Single and Combined Mutations in a Computed Minibinder against BcerKBAB4_0386

The target is the UPF0435 protein BcerKBAB4_0386 from Bacillus mycoides, possibly one domain of it.

Target sequence: MDLSVKSEANVEYMVEAIKEKLRMVNAGAMRAASFNEEMYEDLRDIYEHVMKRETFSISEMQAITEELGTLIKK

Starting binder, the first reference: MNEEQREILREFLREVEKVPDGEPDYLLYSYILGTVRGFMPGMTQEERAIAREYLFKPEVSKEDMIELLRRLLN

This is the structural model for those sequences.
Amino acid sequence: MDLSVKSEANVEYMVEAIKEKLRMVNAGAMRAASFNEEMYEDLRDIYEHVMKRETFSISEMQAITEELGTLIKK
Amino acid sequence: MNEEQREILREFLREVEKVPDGEPDYLLYSYILGTVRGFMPGMTQEERAIAREYLFKPEVSKEDMIELLRRLLN
Repeated sequence: MDLSVKSEANVEYMVEAIKEKLRMVNAGAMRAASFNEEMYEDLRDIYEHVMKRETFSISEMQAITEELGTLIKK
Repeated sequence: MNEEQREILREFLREVEKVPDGEPDYLLYSYILGTVRGFMPGMTQEERAIAREYLFKPEVSKEDMIELLRRLLN
């Protein structure tokens, strides 16, 4: 997977990986189609941060999901 | 807010309504609050005032989330 290339498939991959890593319960609301391609690099930065870590505190997980929400289509 | 944003908030409301009473889903709430914050530049002053009531709360309940979403969708 070459995430340096902006694509809808890469957005879907990253969103699903984050959902799985954070074990989100009601993840149906977080859909790849909702993310703005203009924020692709911001999404990739979050993805890379999430994937390099093995554990998160509750407040870290909340901060990550809040930031993800800000990337939704404006 | 535009109609696409309102549709996203309607979907969020349906998801929040599924959260069991007494078992808050703080990741879902954080994601929604982040999305609302990201939508604020395109909101009316009235909508922004509503959003700020909830964005500054230290902890939000299921009832808070439902109230926020319903007021923005009103």

All structures and outcomes below are computed by models; none is a laboratory measurement.

1. The first candidate carries L28A, in the second helix of the binder. Against the reference, it is predicted to be worse, and the reference stands. Leu28 makes only slight contact with the target's Asn26, and Ala28 does the same. Elsewhere, the binder's Tyr31 gains contacts with the target's Ala29 and Phe35. The listed contacts therefore do not explain the loss.

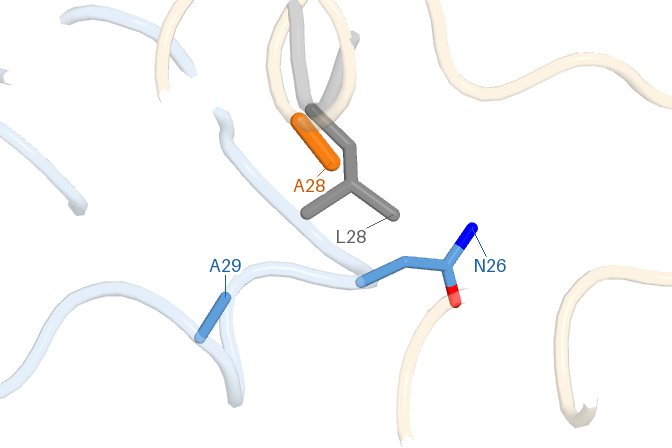
Close-up of L28A, with the old side chain in gray, the new one in orange and the target's Asn26 and Ala29 in blue. Only one of the repeated predictions is pictured each time, with dashes for its possible hydrogen bonds; only those that persist from model to model count as bonds in the text.

2. The next mutation is E11G, in the first helix of the binder. In its presence, predicted binding to the target appears greatly diminished, and the reference is kept. Glu11 lies against the target's Arg31 and forms a salt bridge with it. For Gly11 the model settles on no reliable placement, so its new contacts cannot be read. Glycine has no side chain to carry a charge, and the loss of the pairing with Arg31 is a likely contributor.

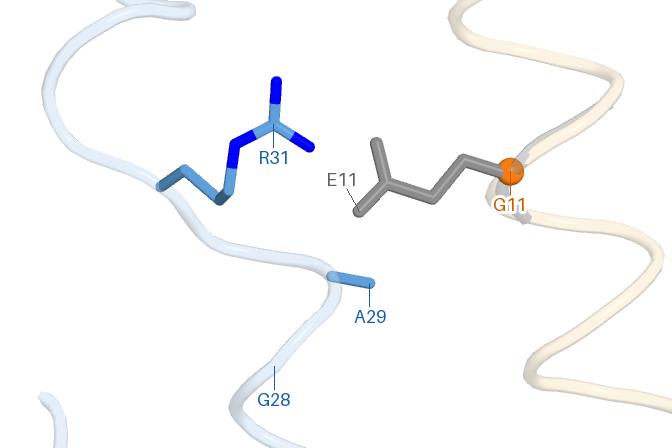
Close-up of E11G, laid onto the pose of the earlier design, with the target's Gly28, Ala29 and Arg31.

3. L27M changes a residue near the start of the binder's second helix. The predicted binding call is much weakened relative to the reference, which is retained. Leu27 touches the target's Met24, Met61, Gln62 and Thr65, and its backbone hydrogen-bonds to Thr65. Met27 keeps the first three contacts and adds Leu22, but loses both the contact and the hydrogen bond to Thr65. Ser30 now touches Thr65, and Tyr31 reaches the target's Phe35. The lost backbone hydrogen bond probably matters more than these gains.

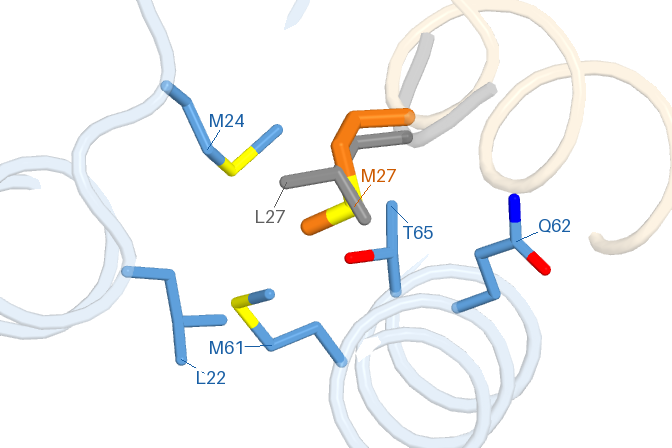
Close-up of L27M, with the target's Leu22, Met24, Met61, Gln62 and Thr65.

4. S30Y places a large aromatic residue on the second helix of the binder. According to the prediction, it makes the binder worse at holding the target, and the reference does not change. Ser30 rests against the target's Gln62, and so does Tyr30, so the contact list itself shows no loss. The size of tyrosine may be the difficulty, if this position suits only a small side chain.

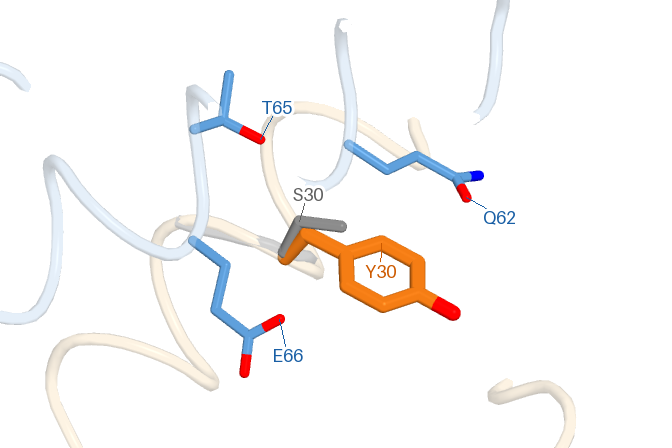
Close-up of S30Y, with the target's Gln62, Thr65 and Glu66.

5. The fifth candidate carries Y31F, in the middle of the binder's second helix. Against the reference, it is predicted to be better, and it becomes the new reference. Tyr31 contacts the target's Met30, Thr65, Leu68, Gly69 and Ile72. Phe31 keeps all five and adds Phe35. Removing the hydroxyl group leaves a more hydrophobic ring, which plausibly suits surroundings rich in apolar side chains.

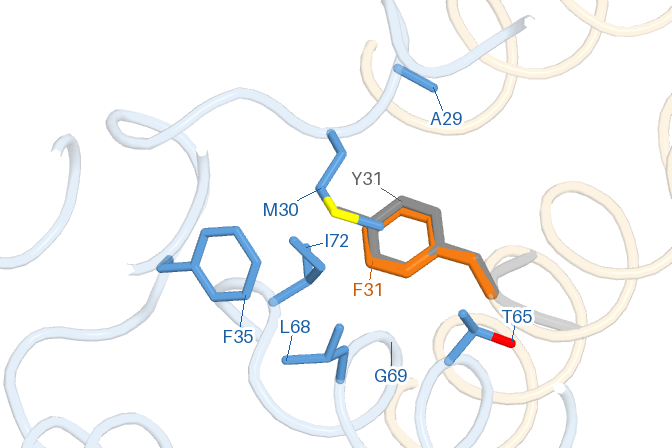
Close-up of Y31F, with the target's Ala29, Met30, Phe35, Thr65, Leu68, Gly69 and Ile72.

6. T35V lies one helical turn further along the second helix of the binder. In its presence, predicted binding to the target appears essentially unaffected, and the reference stays in place. The side chain of Thr35 hydrogen-bonds to the backbone of the target's Gly69 and also touches Gly69 and Ile72. Val35 keeps the two contacts but cannot make the hydrogen bond. Elsewhere, the binder's Ile8 loses Ile72 and its Glu15 loses Gly28. The more hydrophobic valine may offset the missing hydrogen bond.

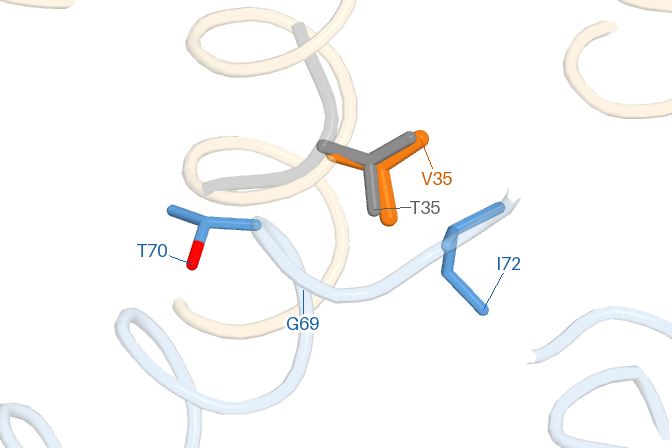
Close-up of T35V, with the target's Gly69, Thr70 and Ile72.

7. V19I falls in the loop that follows the binder's first helix. The predicted binding call is improved relative to the reference, and the mutation is carried forward. Val19 has only marginal contact with the target's Asn26, whereas Ile19 sits firmly against it. The binder's Glu15 gives up contacts with Gly28 and Ala29 of the target. The larger apolar side chain probably helps by covering more of the surface near Asn26.

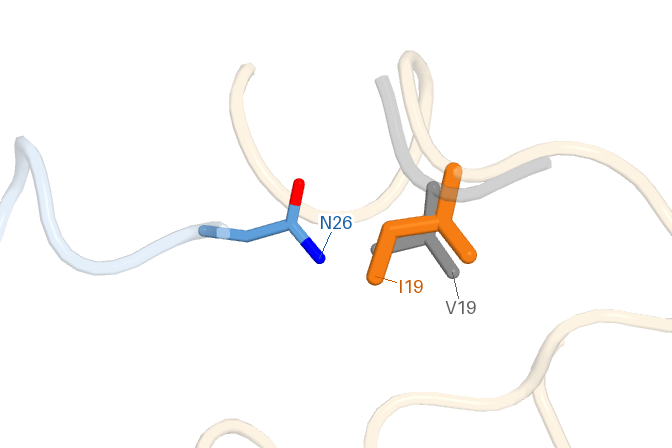
Close-up of V19I, with the target's Asn26.

8. This candidate combines L27A+T35V+E46R, the first two in the second helix of the binder and the last in the third. According to the prediction, the combination makes the binder better at holding the target, and it becomes the reference. Ala27 retains Met24 and the backbone hydrogen bond to Thr65, but gives up the side-chain contacts with Met61, Gln62 and Thr65. Val35 again keeps Gly69 and Ile72 without the hydrogen bond of Thr35. Residue 46 has no steady contact with the target before or after. Around them, Glu11 gains Ala29, Phe12 gains Met30 and Leu28 gains a firmer hold on Asn26, while Asp25 loses a hydrogen bond to the backbone of Asn26 and Ser30 loses Glu66. The three mutations arrive together, so the improvement cannot be assigned to any one of them.

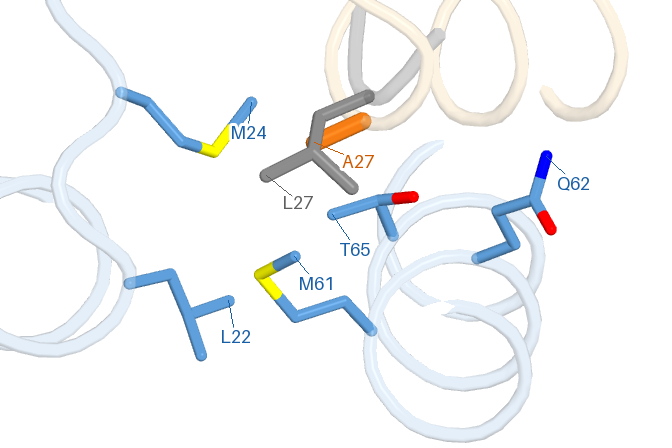
Close-up of L27A, with the target's Leu22, Met24, Met61, Gln62 and Thr65.

9. L28V returns to position 28 in the binder's second helix. Against the reference, this candidate is predicted to be far worse, and the reference is unchanged. Leu28 now rests on the target's Asn26. Val28 keeps that contact and adds Ala27, while the binder's Phe12 loses Met30. The local contacts grow even as the prediction falls, so they do not account for the result.

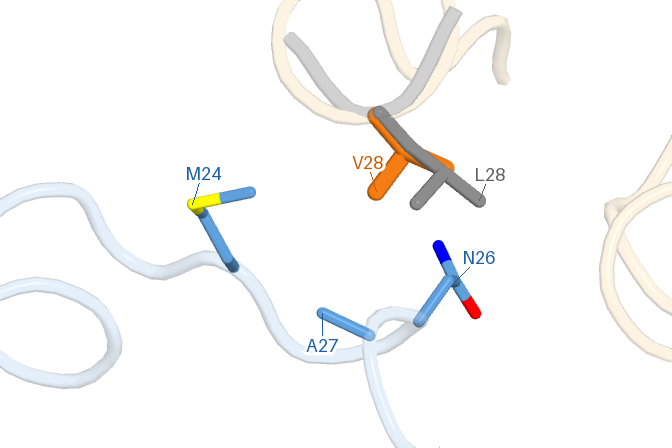
Close-up of L28V, with the target's Met24, Asn26 and Ala27.

10. E11Q+R37E+G38S alters the first helix of the binder once and the second helix twice. In the presence of these mutations, predicted binding to the target appears greatly diminished, and the reference is kept. Glu11 touches Ala29 and pairs with Arg31 of the target, Arg37 pairs with the target's Glu66, and Gly38 has slight contact with Lys74. None of the three replacements is placed reliably by the model. Glutamine is neutral and glutamate reverses the charge of arginine, so both salt bridges are probably lost, though the share of each mutation is unknown.

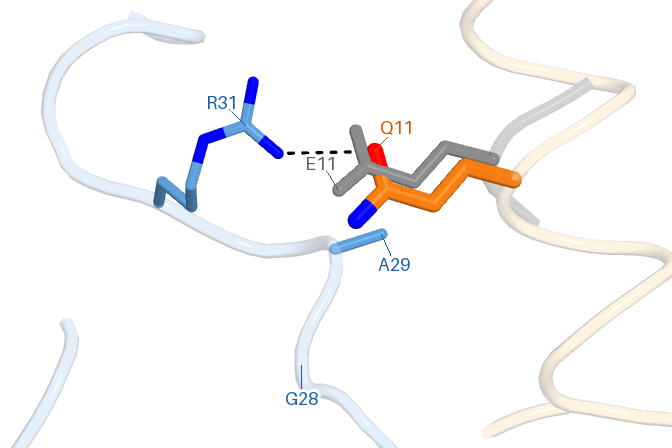
Close-up of E11Q, with the target's Gly28, Ala29 and Arg31.

11. S30E puts an acidic residue on the second helix of the binder. The predicted binding call is much weakened relative to the reference, which is retained. Glu30 still touches the target's Gln62, as Ser30 does, but it also lies close to Glu66, another negative charge. Leu28 gains Ala27 of the target, while Phe12 loses Met30 and Tyr26 loses Gln62. Repulsion between the two acidic groups is a likely part of the cost, along with the larger side chain.

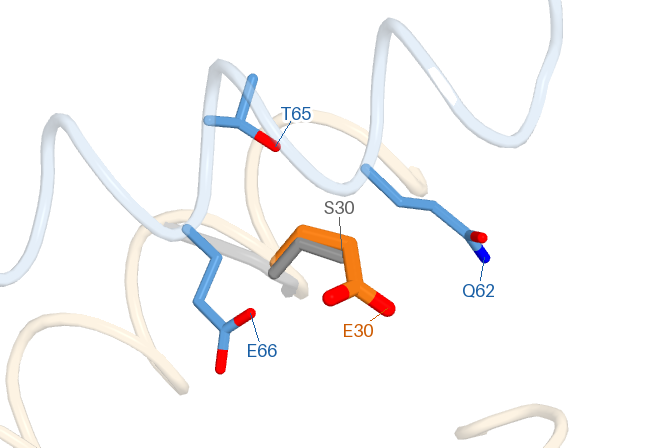
Close-up of S30E, with the target's Gln62, Thr65 and Glu66.

12. R37Q neutralizes a basic residue in the binder's second helix. According to the prediction, it makes the binder worse at holding the target, and the reference does not change. Arg37 forms a salt bridge with the target's Glu66, whereas Gln37 only grazes that residue. Phe12 also loses its contact with Met30. The missing positive charge opposite Glu66 is the probable reason.

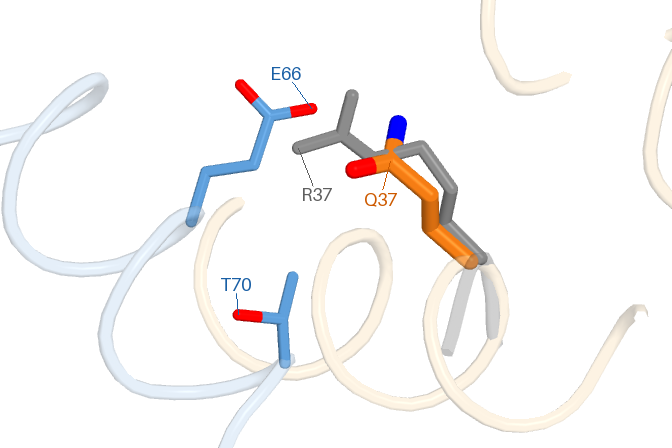
Close-up of R37Q, with the target's Glu66 and Thr70.

13. N2Y sits in the short loop at the start of the binder chain. Against the reference, this candidate is predicted to be about equivalent, and the reference stands. Asn2 has no steady contact with the target, and Tyr2 makes only a faint one with Lys74. The binder's Ala27 loses Met24. The added aromatic ring probably engages too little of the target to matter.

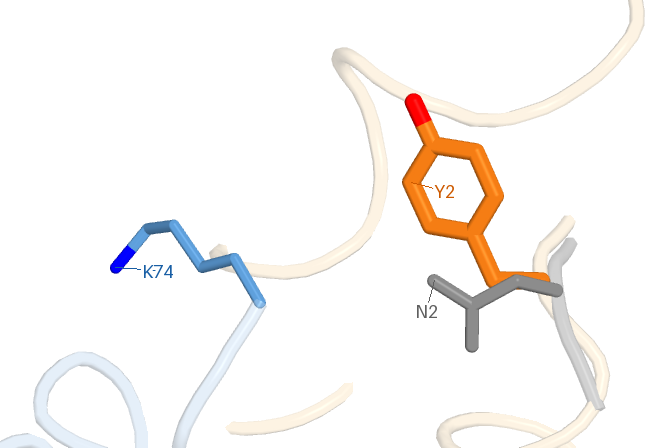
Close-up of N2Y, with the target's Lys74.

14. F31D replaces the aromatic residue at position 31 in the binder's second helix. In its presence, predicted binding to the target appears greatly diminished, and the reference is kept. Phe31 touches Met30, Phe35, Thr65, Leu68, Gly69 and Ile72 of the target. The model gives no dependable position for Asp31. A small, charged side chain is poorly matched to this largely hydrophobic environment, which likely explains the fall.

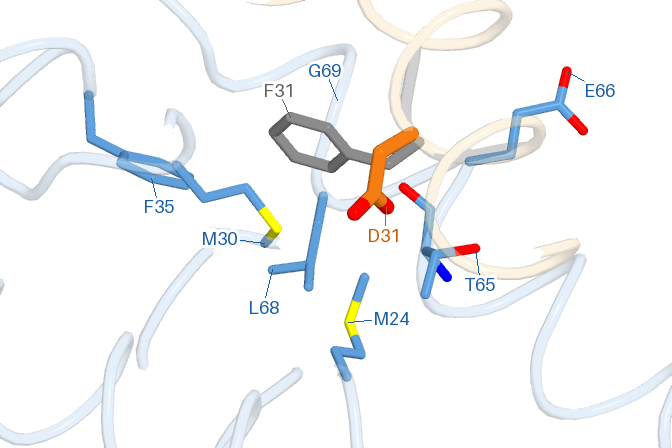
Close-up of F31D, laid onto the pose of the earlier design, with the target's Met24, Met30, Phe35, Thr65, Glu66, Leu68 and Gly69.

15. R37E, in the second helix of the binder, is now examined alone. The predicted binding call is weakened relative to the reference, which is retained. The salt bridge from Arg37 to the target's Glu66 gives way to two negative charges near each other. Phe12 loses Met30, and Ala27 loses Met24. Losing the attraction and adding repulsion plausibly accounts for the result.

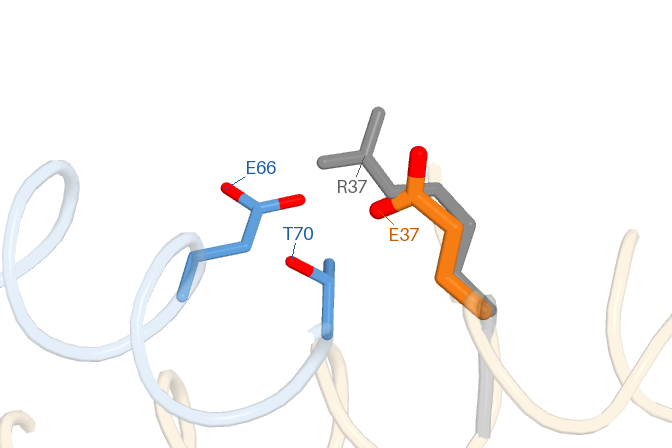
Close-up of R37E, with the target's Glu66 and Thr70.

16. Y26I+S30Q+V35I changes three positions along the binder's second helix. According to the prediction, the combination makes the binder far worse at holding the target, and the reference does not change. Residues 26 and 30 touch the target's Gln62 before and after, and residue 35 keeps Gly69 and Ile72. The contacts do not explain so large a fall, and the candidate does not show which mutation is responsible.

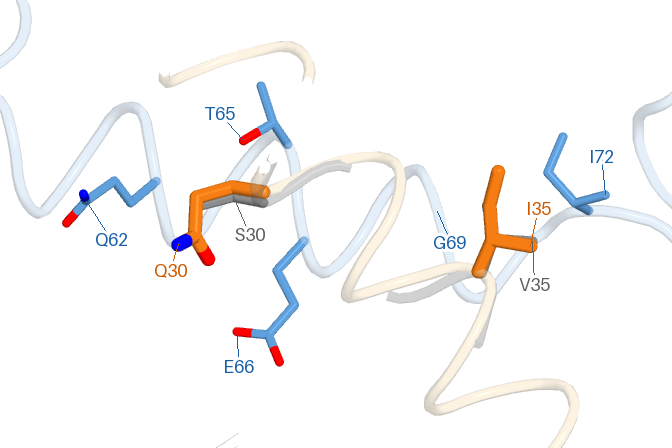
Close-up of S30Q and V35I, with the target's Gln62, Thr65, Glu66, Gly69 and Ile72.

17. Y26D lies at the beginning of the second helix of the binder. Against the reference, this candidate is predicted to be worse, and the reference stands. Tyr26 rests against the target's Gln62, while Asp26 has only marginal contact with it. The side chain of Glu15 gains a hydrogen bond to the backbone of Ala29, evidently without full compensation. The loss of the broad aromatic surface is a reasonable explanation.

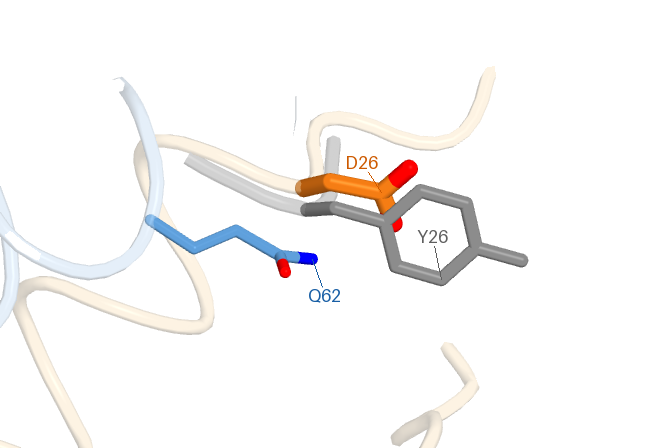
Close-up of Y26D, with the target's Gln62.

18. E11A+L28F+F31Y touches both of the binder's first two helices. In the presence of these mutations, predicted binding to the target appears diminished, and the reference is kept. Ala11 loses the salt bridge to Arg31 and most of the contact with Ala29. Phe28 keeps Asn26 and adds Ala27, and Tyr31 loses Phe35 but keeps its other contacts. Phe12 and Ala27 lose Met30 and Met24, respectively. The missing charge pair probably contributes, but the three effects cannot be separated.

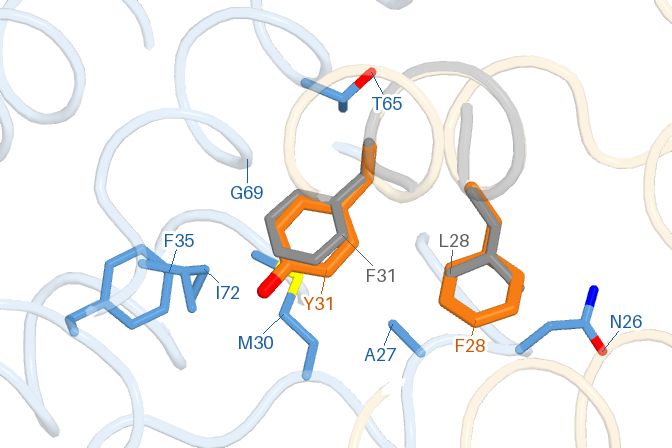
Close-up of L28F and F31Y, with the target's Asn26, Ala27, Met30, Phe35, Thr65, Gly69 and Ile72.

19. V35A shortens a side chain in the second helix of the binder. The predicted binding call is weakened relative to the reference, which is retained. Ala35 still touches the target's Gly69 and Ile72, as Val35 does. Leu28 gains Ala27, and Phe12 loses Met30. Alanine offers less hydrophobic surface than valine, which may explain the loss.

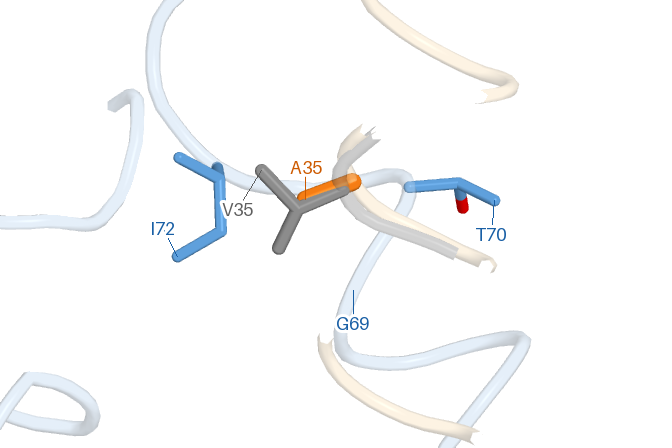
Close-up of V35A, with the target's Gly69, Thr70 and Ile72.

The overall best is the candidate of paragraph 8, which carries V19I+L27A+Y31F+T35V+E46R relative to the start. It is predicted to bind far better than the starting binder, with a confidently modelled interface.

Final binder: MNEEQREILREFLREVEKIPDGEPDYALYSFILGVVRGFMPGMTQRERAIAREYLFKPEVSKEDMIELLRRLLN

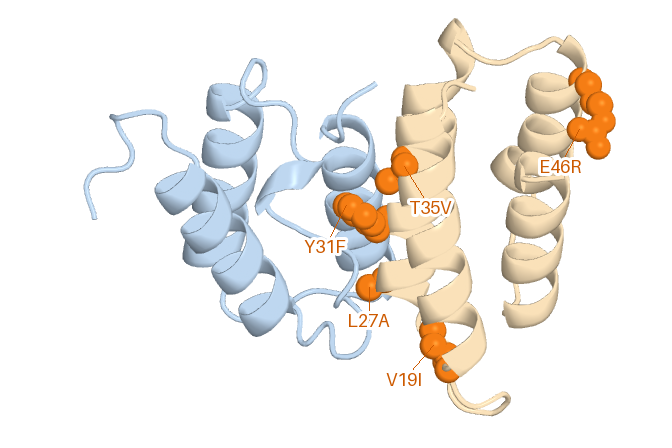
The whole final complex, with the target in pale blue, the binder in pale orange and the side chains that differ from the start as orange spheres.

What the target wants from a binder

The predictions favor a second helix with a hydrophobic center and a charged contact on either side of the interface. At position 31, phenylalanine suits the pocket formed by the target's Met30, Phe35, Thr65, Leu68, Gly69 and Ile72; tyrosine is less favored and aspartate strongly disfavored. Position 35, against Gly69 and Ile72, accepts threonine or valine about equally, while alanine appears too small; isoleucine is seen only within a poor combination.

Charge should complement the target. An acidic residue at position 11 faces Arg31, and a basic one at position 37 faces Glu66. Every replacement tried at either position accompanies a weaker prediction, although some come in combinations. Acidic groups near Glu66 are best avoided, at position 30 as well as 37.

Position 30 favors serine: tyrosine and glutamate are both worse, and glutamine appears only in a poor combination. Position 26 favors tyrosine against Gln62. At position 27, the backbone hydrogen bond to Thr65 seems worth preserving; methionine loses it, while alanine keeps it within a successful combination. Leucine is the best residue seen at position 28, for reasons the contacts do not reveal. In the loop, isoleucine at position 19 is favored over valine beside Asn26.

Gln5, Phe12, Glu15, Asp25 and Phe39 also contact the target in the final model, but no mutation tests them. Position 2 appears to matter little, and the contribution of Arg46 remains unresolved.